The surface that this nanobody covers on its target, a Pseudomonas fimbrial-type adhesion domain-containing protein, consists mostly of loops, with a few strand segments among them. Binding predictions in what follows, structures and outcomes alike, are computed rather than measured. Both chains are numbered sequentially, without an antibody scheme.

Target sequence: MKRQIIAVSLLMVASSVQFANAAASDGTINFTGAITAETCTINVNNNGSSPSVILPTVSTAGMNAVGLTKGSTALNFALTACTGTASNASVFFQGGSGITVNGTVANTAPSGVAATGIALQINDSGNFPVTIGSSNQLTSSLTPIANGNASMAYTVQYVTTNPAPTAGKFAGAVMYSINYQ

Starting nanobody: DVQLVESGGGLVQPGGSLRLSCAASGFTLSTYAMGWFRQAPGKEREFIGAIGPGGIQPYYAVSEKGRFTISRDNSKNTLYLQMNSLRPEDTAVYYCAAWSRYIASRDRDEYDYWGQGTLVTVSS

This is the structural model for those sequences.
């Protein structure tokens, strides 16, 4: 007569496993902004909305440290015939190609003739450096629009990026938008 | 191991003067833009002034121009804030900050390193 062996039942413990599917993203970036029908006639240095600004020819003499400035030149924005309800305006200088990581205008003159160790720094009407491309431009340097007009006085100057800049040509550009608030 | 340590805070009477120091260690000040900020109780940290790495000319908040003077001594790796004609509304914790860029900034969010602060109290 065959002995029946009683099979030991394997007890399966079902535990609740919390899956790490929450690692599908590292976070959320929220964007907030507006598009307005506001328009103004823009005049920069009395030469339309896209002028060429001629910088002085300056000496490298005394340029023996980083962050020294020379050749401050007017960069004045006149807004006229503004249409809309915005109370304030500022210039938003756009980041991108030809803008350094320090928020200055890079020298894009050909390498054989370019000045080295030099960029352009833009200062606002309070004489503070503007970090080109930074969103802090949206809340700083706001100028009232009065009777459809605003006047925003900036300067542009050479700034040293190393303690031994070399003589040569400078060429650069920055794009801008008007920030209406 | 970058560190900024403010000192020279304390109690001063209205109309008095005080000189704050910011000693830097673990980096050379001559390559950093530096700033002074302050925070009054219940308020946001506000900009006082800044100075570029090789800059001799500092930049000031409009309201503070003429009363406060920023200077730096790169041989001592130290930033200074001279405060004159102090008022009760100048009561705050004062902070120095450093940014590894060659332009100065008034935006507190751009600064990489901060000191622990020094308390200035202006009271009669």
């Amino acid at each position: 007569m065959k002995r029946q062996i009683i099979a030991v039942s394997l007890l399966m413990v079902a535990s609740s496993v919390q899956f790490a599917n929450a690692a599908a993203s590292d976070g959320t970036i929220n964007f907030t902004g507006a598009i307005t029908a506001e328009t103004c006639t823009i005049n920069v240095n009395n030469n339309g909305s896209s002028p060429s600004v001629i910088l002085p020819t300056v000496s490298t003499a005394g340029m023996n440290a980083v962050g020294l400035t020379k050749g401050s030149t007017a960069l004045n924005f006149a807004l006229t015939a503004c249409t809309g309800t915005a109370s304030n305006a500022s210039v938003f200088f756009q980041g991108g190609s030809g803008i350094t990581v320090n928020g200055t205008v890079a020298n894009t003159a050909p390498s054989g003739v370019a000045a080295t160790g030099i960029a352009l720094q833009i200062n606002d009407s309070g004489n503070f450096p503007v970090t080109i491309g930074s969103s802090n431009q949206l809340t700083s340097s706001l100028t009232p629009i009065a009777n459809g007009n605003a006047s925003m006085a900036y300067t542009v100057q050479y700034v040293t990026t190393n303690p031994a800049p070399t003589a040569g040509k400078f060429a650069g550009a920055v794009m801008y938008s008007i920030n209406y608030q | 191991d970058v560190q900024l340590v403010e000192s020279g805070g304390g109690l001063v009477q209205p109309g008095g003067s005080l000189r704050l120091s910011c000693a830097a260690s673990g980096f050379t000040l001559s390559t950093y833009a530096m700033g002074w900020f302050r925070q009054a109780p219940g308020k946001e940290r506000e900009f006082i002034g800044a100075i570029g790495p090789g800059g001799i000319q500092p930049y000031y908040a409009v309201s503070e121009k003429g009363r406060f003077t920023i200077s730096r001594d790169n041989s001592k790796n130290t930033l200074y804030l001279q405060m004159n004609s102090l008022r009760p509304e100048d009561t705050a914790v004062y902070y120095c900050a450093a940014w590894s860029r060659y332009i100065a900034s008034r935006d507190r969010d751009e600064y990489d390193y901060w000191g622990q602060g020094t308390l200035v109290t202006v009271s009669s």

At the outset, the binder's CDR2 loop meets target V66, Q121 and N127 to P129, while its framework residue F47 rests on target F128. CDR3 supplies the remaining contacts. Each round makes replacements in the best binder so far, called the parent sequence.

## Round 1: G54L and Y102T

Relative to the parent sequence, the variant with G54L and Y102T is predicted to bind far worse. In the parent, G54 of CDR2 shares a backbone hydrogen bond with target V66, and Y102 of CDR3 lies against target V66, N102, T104, V159 and T161. The variant cannot be placed reliably on the target. Added bulk at 54, loss of the ring at 102, or both could be responsible.

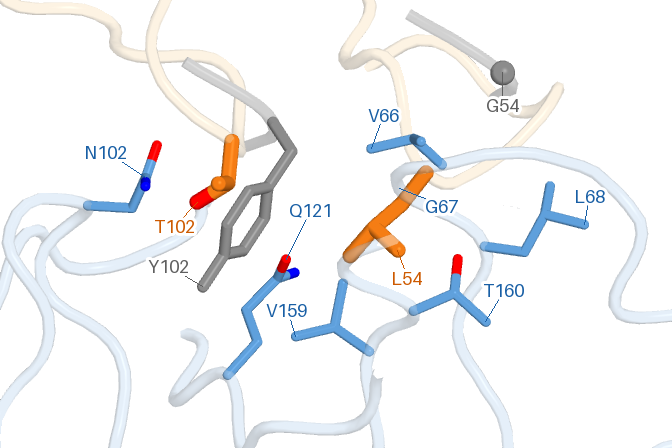
G54L and Y102T laid onto the parent's pose near target V66, N102 and V159, with old side chains gray, new ones orange and target residues blue. Each close-up shows one of several predicted models, with close polar atoms joined by dashes; the description keeps to bonds found in a majority of the models.

## Round 2: Y102N

If Y102N is made alone, binding is expected to be far poorer, and again no dependable complex emerges. Asparagine can form hydrogen bonds, but it is probably too small to replace a ring that lies across target V66, V159 and T161 while bonding to T104.

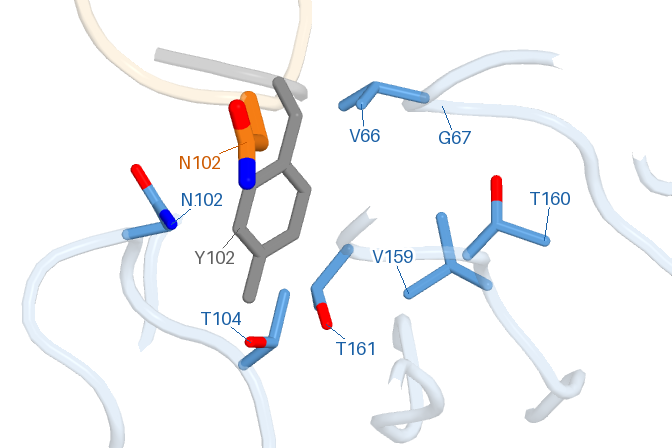
Y102N among target V66, N102, T104, V159 and T161.

## Round 3: Q57N

On this prediction, Q57N would leave binding about the same. The CDR2 glutamine has no consistent partner, whereas asparagine hydrogen-bonds to target T69, and binder I103 gains contact with target T131. The new bond may only repay the cost of displacing water. The replacement is not kept.

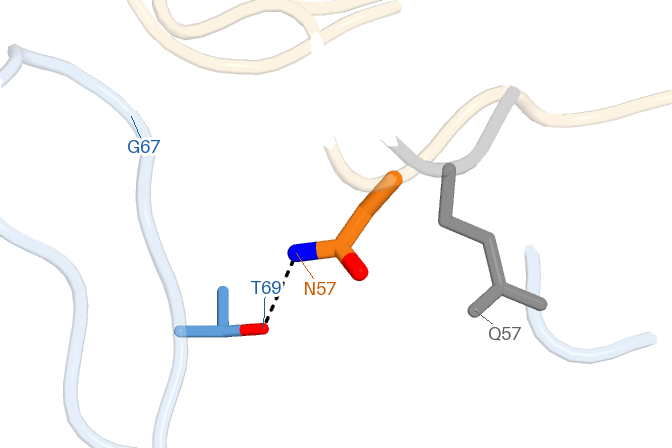
Q57N beside target G67 and T69.

## Round 4: Y59A and R106S

With Y59A and R106S, the modelled interface is far worse than the parent's. Y59 of CDR2 hydrogen-bonds to target Q121 and covers N127, F128 and P129. R106 of CDR3 forms a salt bridge with target D124, leans on F128 and bonds to S141. The variant has no credible bound position, plausibly because neither short side chain reaches these partners.

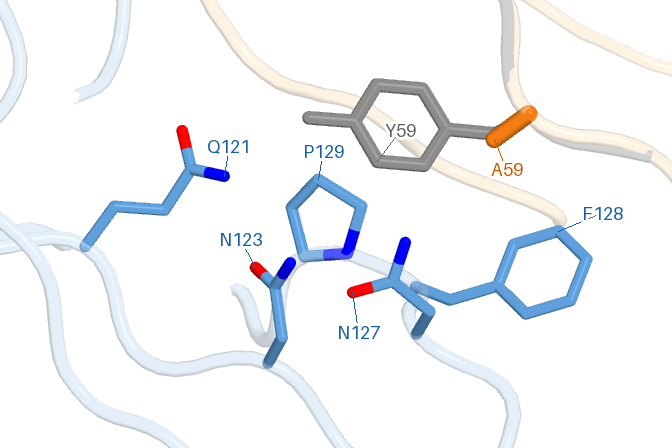
Y59A laid onto the parent's pose near target Q121, N127, F128 and P129.

## Round 5: G54I and Y59K

Compared with the parent sequence, G54I with Y59K is predicted to bind far worse, and its placement is uncertain. Branched isoleucine may strain the backbone that bonds to target V66, while lysine offers no flat face to target F128 and P129. The two effects cannot be separated.

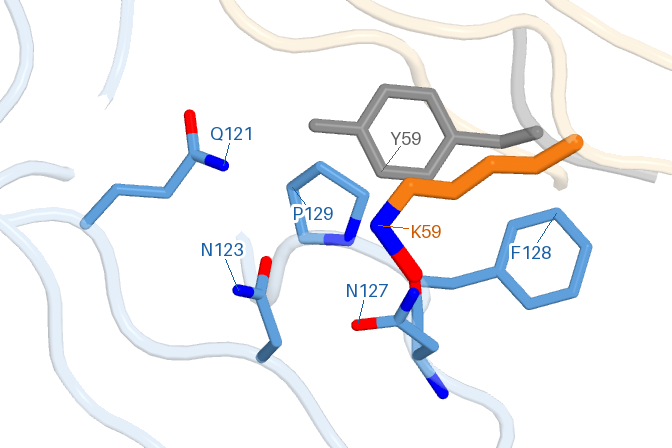
Y59K near target Q121, N127, F128 and P129.

## Round 6: Y59R and R106E

If Y59R and R106E are made, predicted binding is far poorer, with no trustworthy arrangement of the two chains. The pair removes the ring over target F128 and P129 and reverses the charge facing target D124. Repulsion in place of a salt bridge is a reasonable, though unproven, explanation.

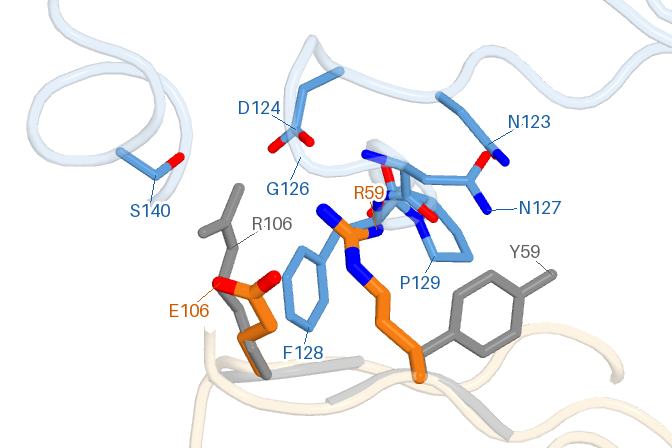
Y59R and R106E laid onto the parent's pose near target D124, F128 and P129.

## Round 7: Y59F and D107Y

On this prediction, Y59F with D107Y would make binding stronger. Phenylalanine stays on target F128 and P129 but gives up Q121 and N127. In CDR3, the aspartate touches and hydrogen-bonds to target N136; tyrosine still touches N136 and extends to target S140, adding both packing and a hydrogen bond there. Binder R101 also gains contact with target V101, and binder D109 bonds to N136, although binder R106 loses its bond to S141. Both replacements are carried forward.

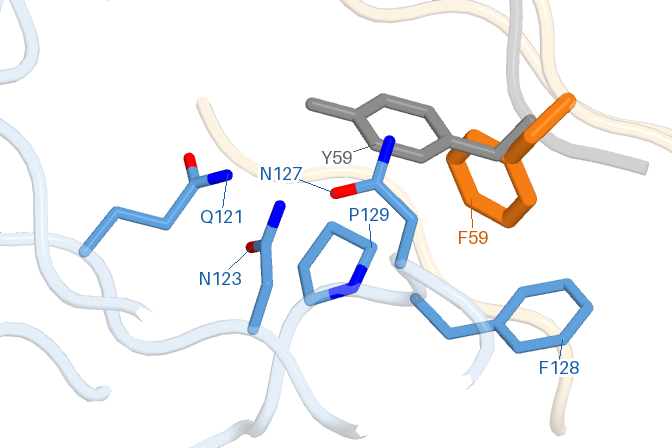
Y59F near target Q121, N127, F128 and P129.

## Round 8: Y107N

The computed interface for Y107N is worse than that of the new parent sequence. Asparagine remains against target N136 but loses S140. Binder R106 recovers its bond to target S141, while binder R101 stops resting on target V101. The result suggests that tyrosine's reach to S140 is useful.

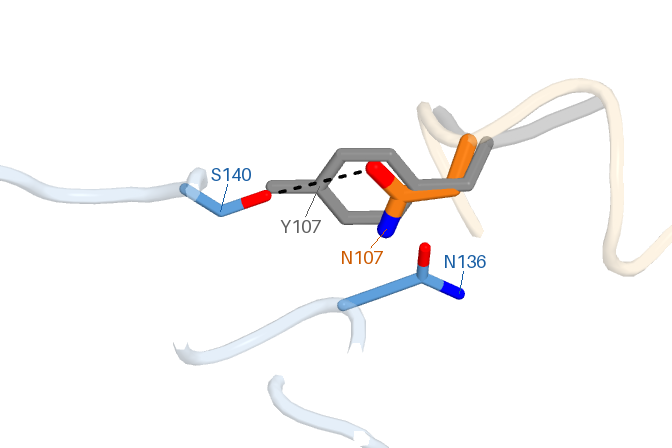
Y107N beside target N136 and S140.

## Round 9: Y107Q

Relative to the parent sequence, Y107Q is predicted to bind worse. Although longer than asparagine, glutamine likewise touches target N136 and misses S140, and a new contact between binder I103 and target T131 does not compensate. A flexible amide seems a poor substitute for the phenol ring, and the binder retains Y107.

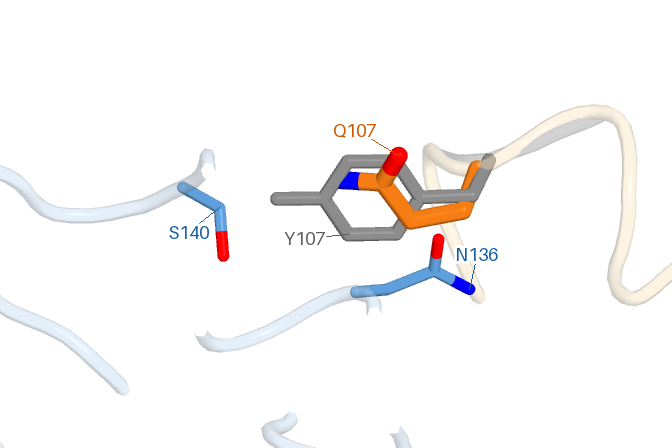
Y107Q beside target N136 and S140.

## Round 10: D109S

If D109S is made, binding is expected to be comparable. Serine preserves this CDR3 position's hydrogen bond to target N136, so the negative charge appears dispensable. Binder R101 loses its packing against target V101 at no evident cost, and the parent sequence stands.

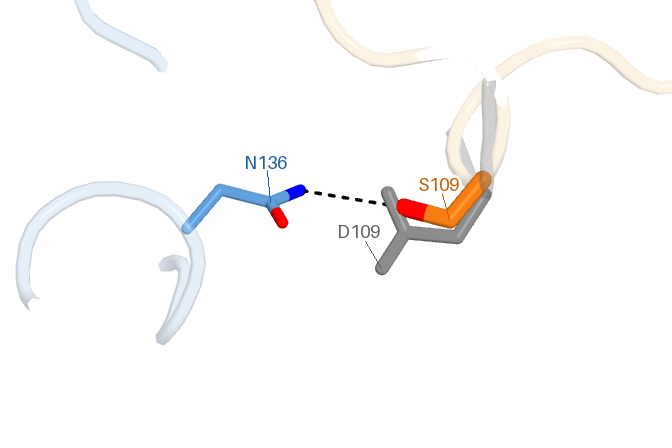
D109S beside target N136.

## Round 11: F59R and A104S

On this prediction, F59R with A104S would make little difference to binding. Arginine keeps the contacts with target F128 and P129, and also lies against N127 and bonds to its backbone. Binder position 104, in CDR3, only grazes P129 in either form. Neither replacement is kept, but the tolerance of arginine here hints that R106E is the greater liability in round 6.

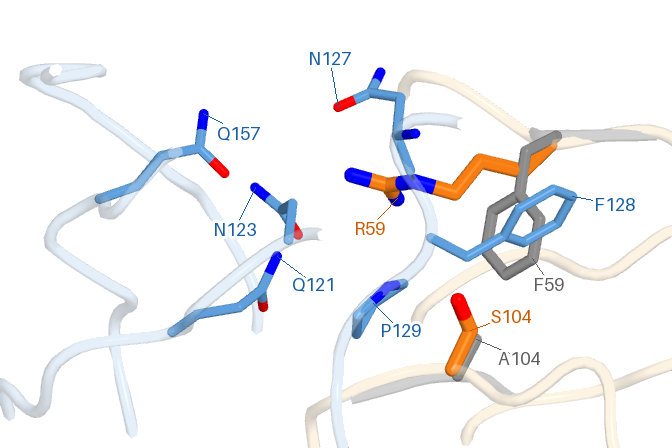
F59R and A104S near target N127, F128 and P129.

## Round 12: L29F and F59Y

With L29F and F59Y, the modelled interface is better than the parent's. The restored tyrosine adds target N127 to its contacts with F128 and P129, while binder Y102 loses a hydrogen bond to target T100. Position 29, in CDR1, has no lasting target contact before or after, so any effect is presumably indirect. The contacts do not settle which replacement helps, and both enter the parent sequence.

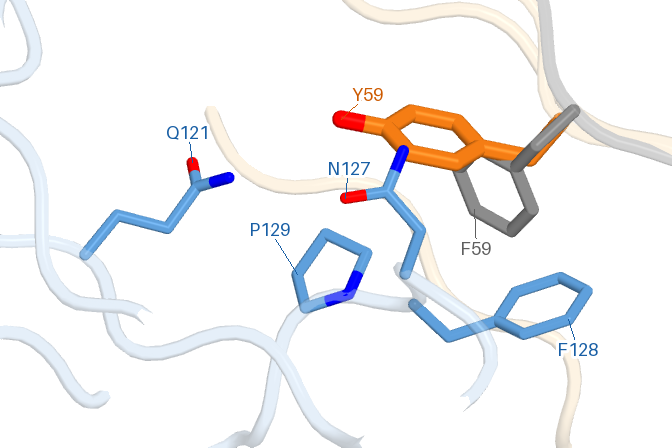
F59Y near target Q121, N127, F128 and P129.

## Round 13: W99R

Against the parent sequence, W99R is predicted to bind better. The CDR3 tryptophan simply rests on target T131, whereas arginine also hydrogen-bonds to it. A flexible donor probably suits this polar loop residue better than a rigid ring. Binder P53 and I103 gain contacts with target G67 and T104 respectively, while binder R101 gives up its packing against target V101. W99R is carried forward.

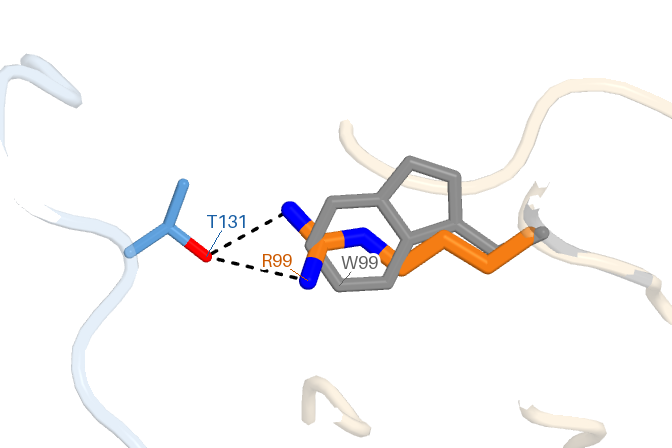
W99R beside target T131.

## Round 14: P53F and R101Y

If P53F and R101Y are made, binding is expected to be far poorer. In CDR2, proline touches target V66 and G67, but phenylalanine keeps only V66. In CDR3, tyrosine preserves arginine's bond to the target V101 backbone and its contact with target N102, and also reaches T131, against which binder R99 no longer packs. Losing proline's rigidity or crowding R99 may explain so large a fall.

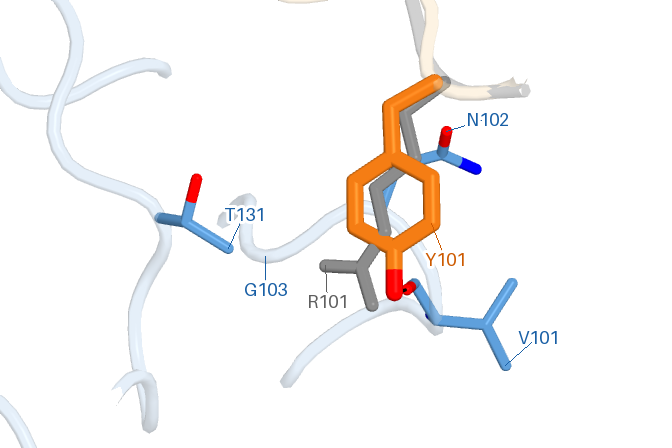
R101Y near target V101, N102 and T131.

## Round 15: Y59W and R106N

On this prediction, Y59W with R106N would make binding weaker. Tryptophan still covers target F128 and P129 and exchanges packing against N127 for a bond to its backbone. Asparagine keeps contact with F128 but forfeits the salt bridge to target D124, a plausible source of the decline. Elsewhere, binder E110 loses its bond to target T131, and binder Y107 gains packing against S140.

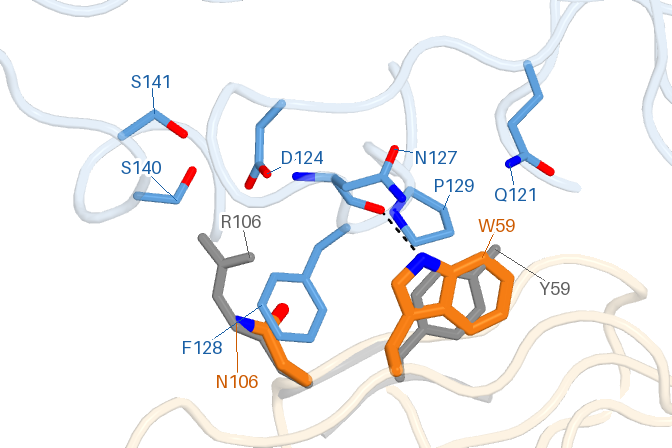
Y59W and R106N near target D124, N127, F128 and P129.

## Round 16: Y59L and Y102N

The computed interface for Y59L with Y102N is worse than that of the parent sequence. Leucine retains target F128 and P129 but not N127. The new asparagine holds target V66 and N102, including the backbone bond to the latter, yet loses T104, V159 and T161. Binder R101 gains packing against target V101. The penalty is milder than in round 2, perhaps because this parent has more support elsewhere.

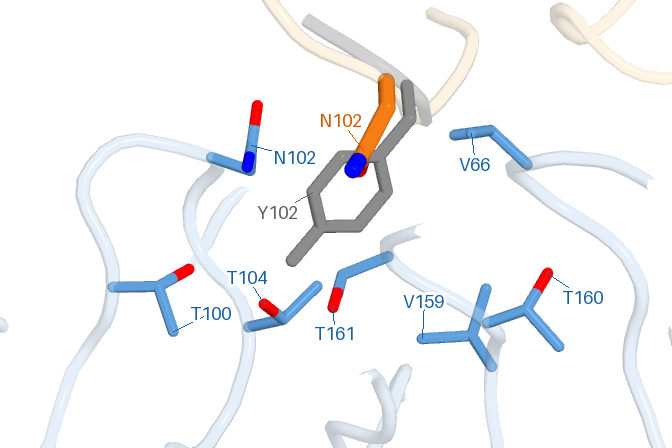
Y102N among target V66, N102, T104, V159 and T161.

## Round 17: R101K

Relative to the parent sequence, R101K is predicted to bind about equally well. Lysine reproduces both the hydrogen bond to the target V101 backbone and the contact with target N102, suggesting that either long, basic side chain serves. The parent keeps arginine.

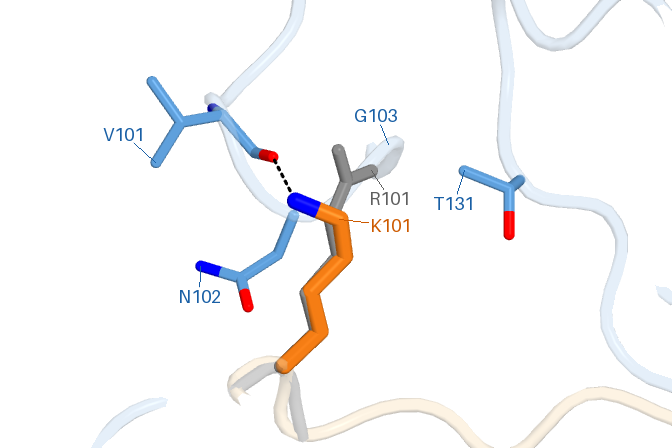
R101K near target V101, N102 and G103.

## Round 18: P53M and R99D

If P53M and R99D are made, predicted binding is far poorer. Methionine touches target V66 but loses G67, and the short aspartate no longer engages target T131. The hydrogen bonds from binder G54 and R101 to the backbones of target V66 and V101 also disappear, suggesting that both loops shift. Added packing of binder Y107 against target S140, and of binder E110 against T131, does not make up for this.

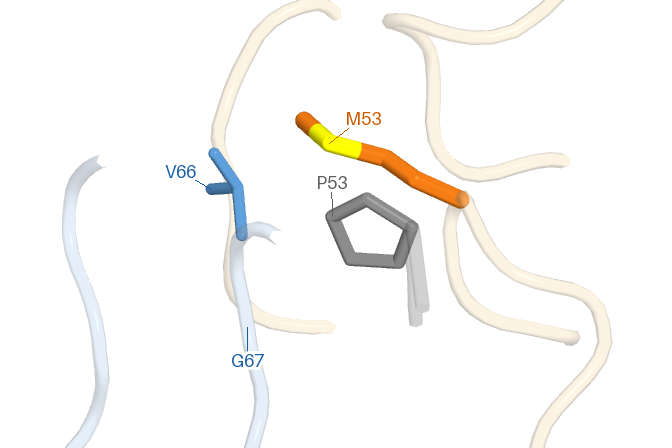
P53M beside target V66 and G67.

## The resulting design and the target's preferences

The best design is the parent sequence established in round 13. It differs from the start by L29F, W99R and D107Y, is predicted to bind far better, and has a confidently modelled interface.

Its sequence is: DVQLVESGGGLVQPGGSLRLSCAASGFTFSTYAMGWFRQAPGKEREFIGAIGPGGIQPYYAVSEKGRFTISRDNSKNTLYLQMNSLRPEDTAVYYCAARSRYIASRYRDEYDYWGQGTLVTVSS

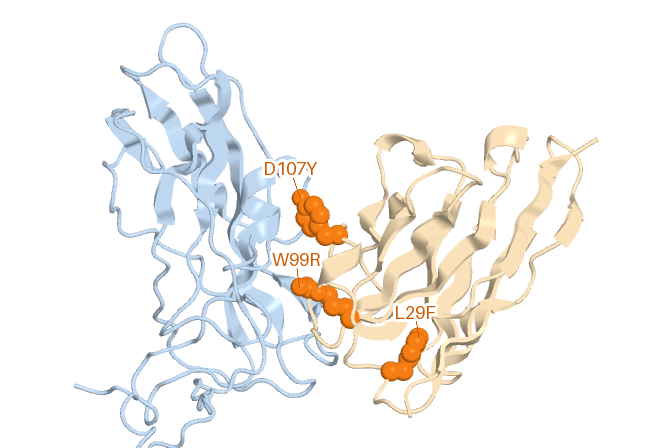
The whole final complex, with the target pale blue, the binder pale orange and the side chains of L29F, W99R and D107Y as orange spheres.

The predictions favor a binder whose CDR3 carries most of the interface through large side chains that combine packing with polar bonds. Single replacements give the clearest support to tyrosine at 102, spanning target V66, T104, V159 and T161; tyrosine at 107, reaching from target N136 to S140; and arginine at 99, bonding to target T131. Paired replacements suggest, less directly, keeping arginine at 106 opposite target D124, and proline and glycine at 53 and 54 beside target V66. Phenylalanine at 29 accompanies a predicted gain but is never tested alone.

Other binder positions appear more accommodating. Position 59 seems to need a side chain large enough to cover target F128 and P129, with tyrosine in the best design and phenylalanine or arginine tolerated. Position 101 accepts lysine, 109 accepts serine and 57 accepts asparagine. The predictions argue against trading either interface tyrosine at 102 or 107 for a smaller polar residue and, on the evidence of pairs, against short or acidic side chains at 99 and 106 and bulky ones at 53 and 54.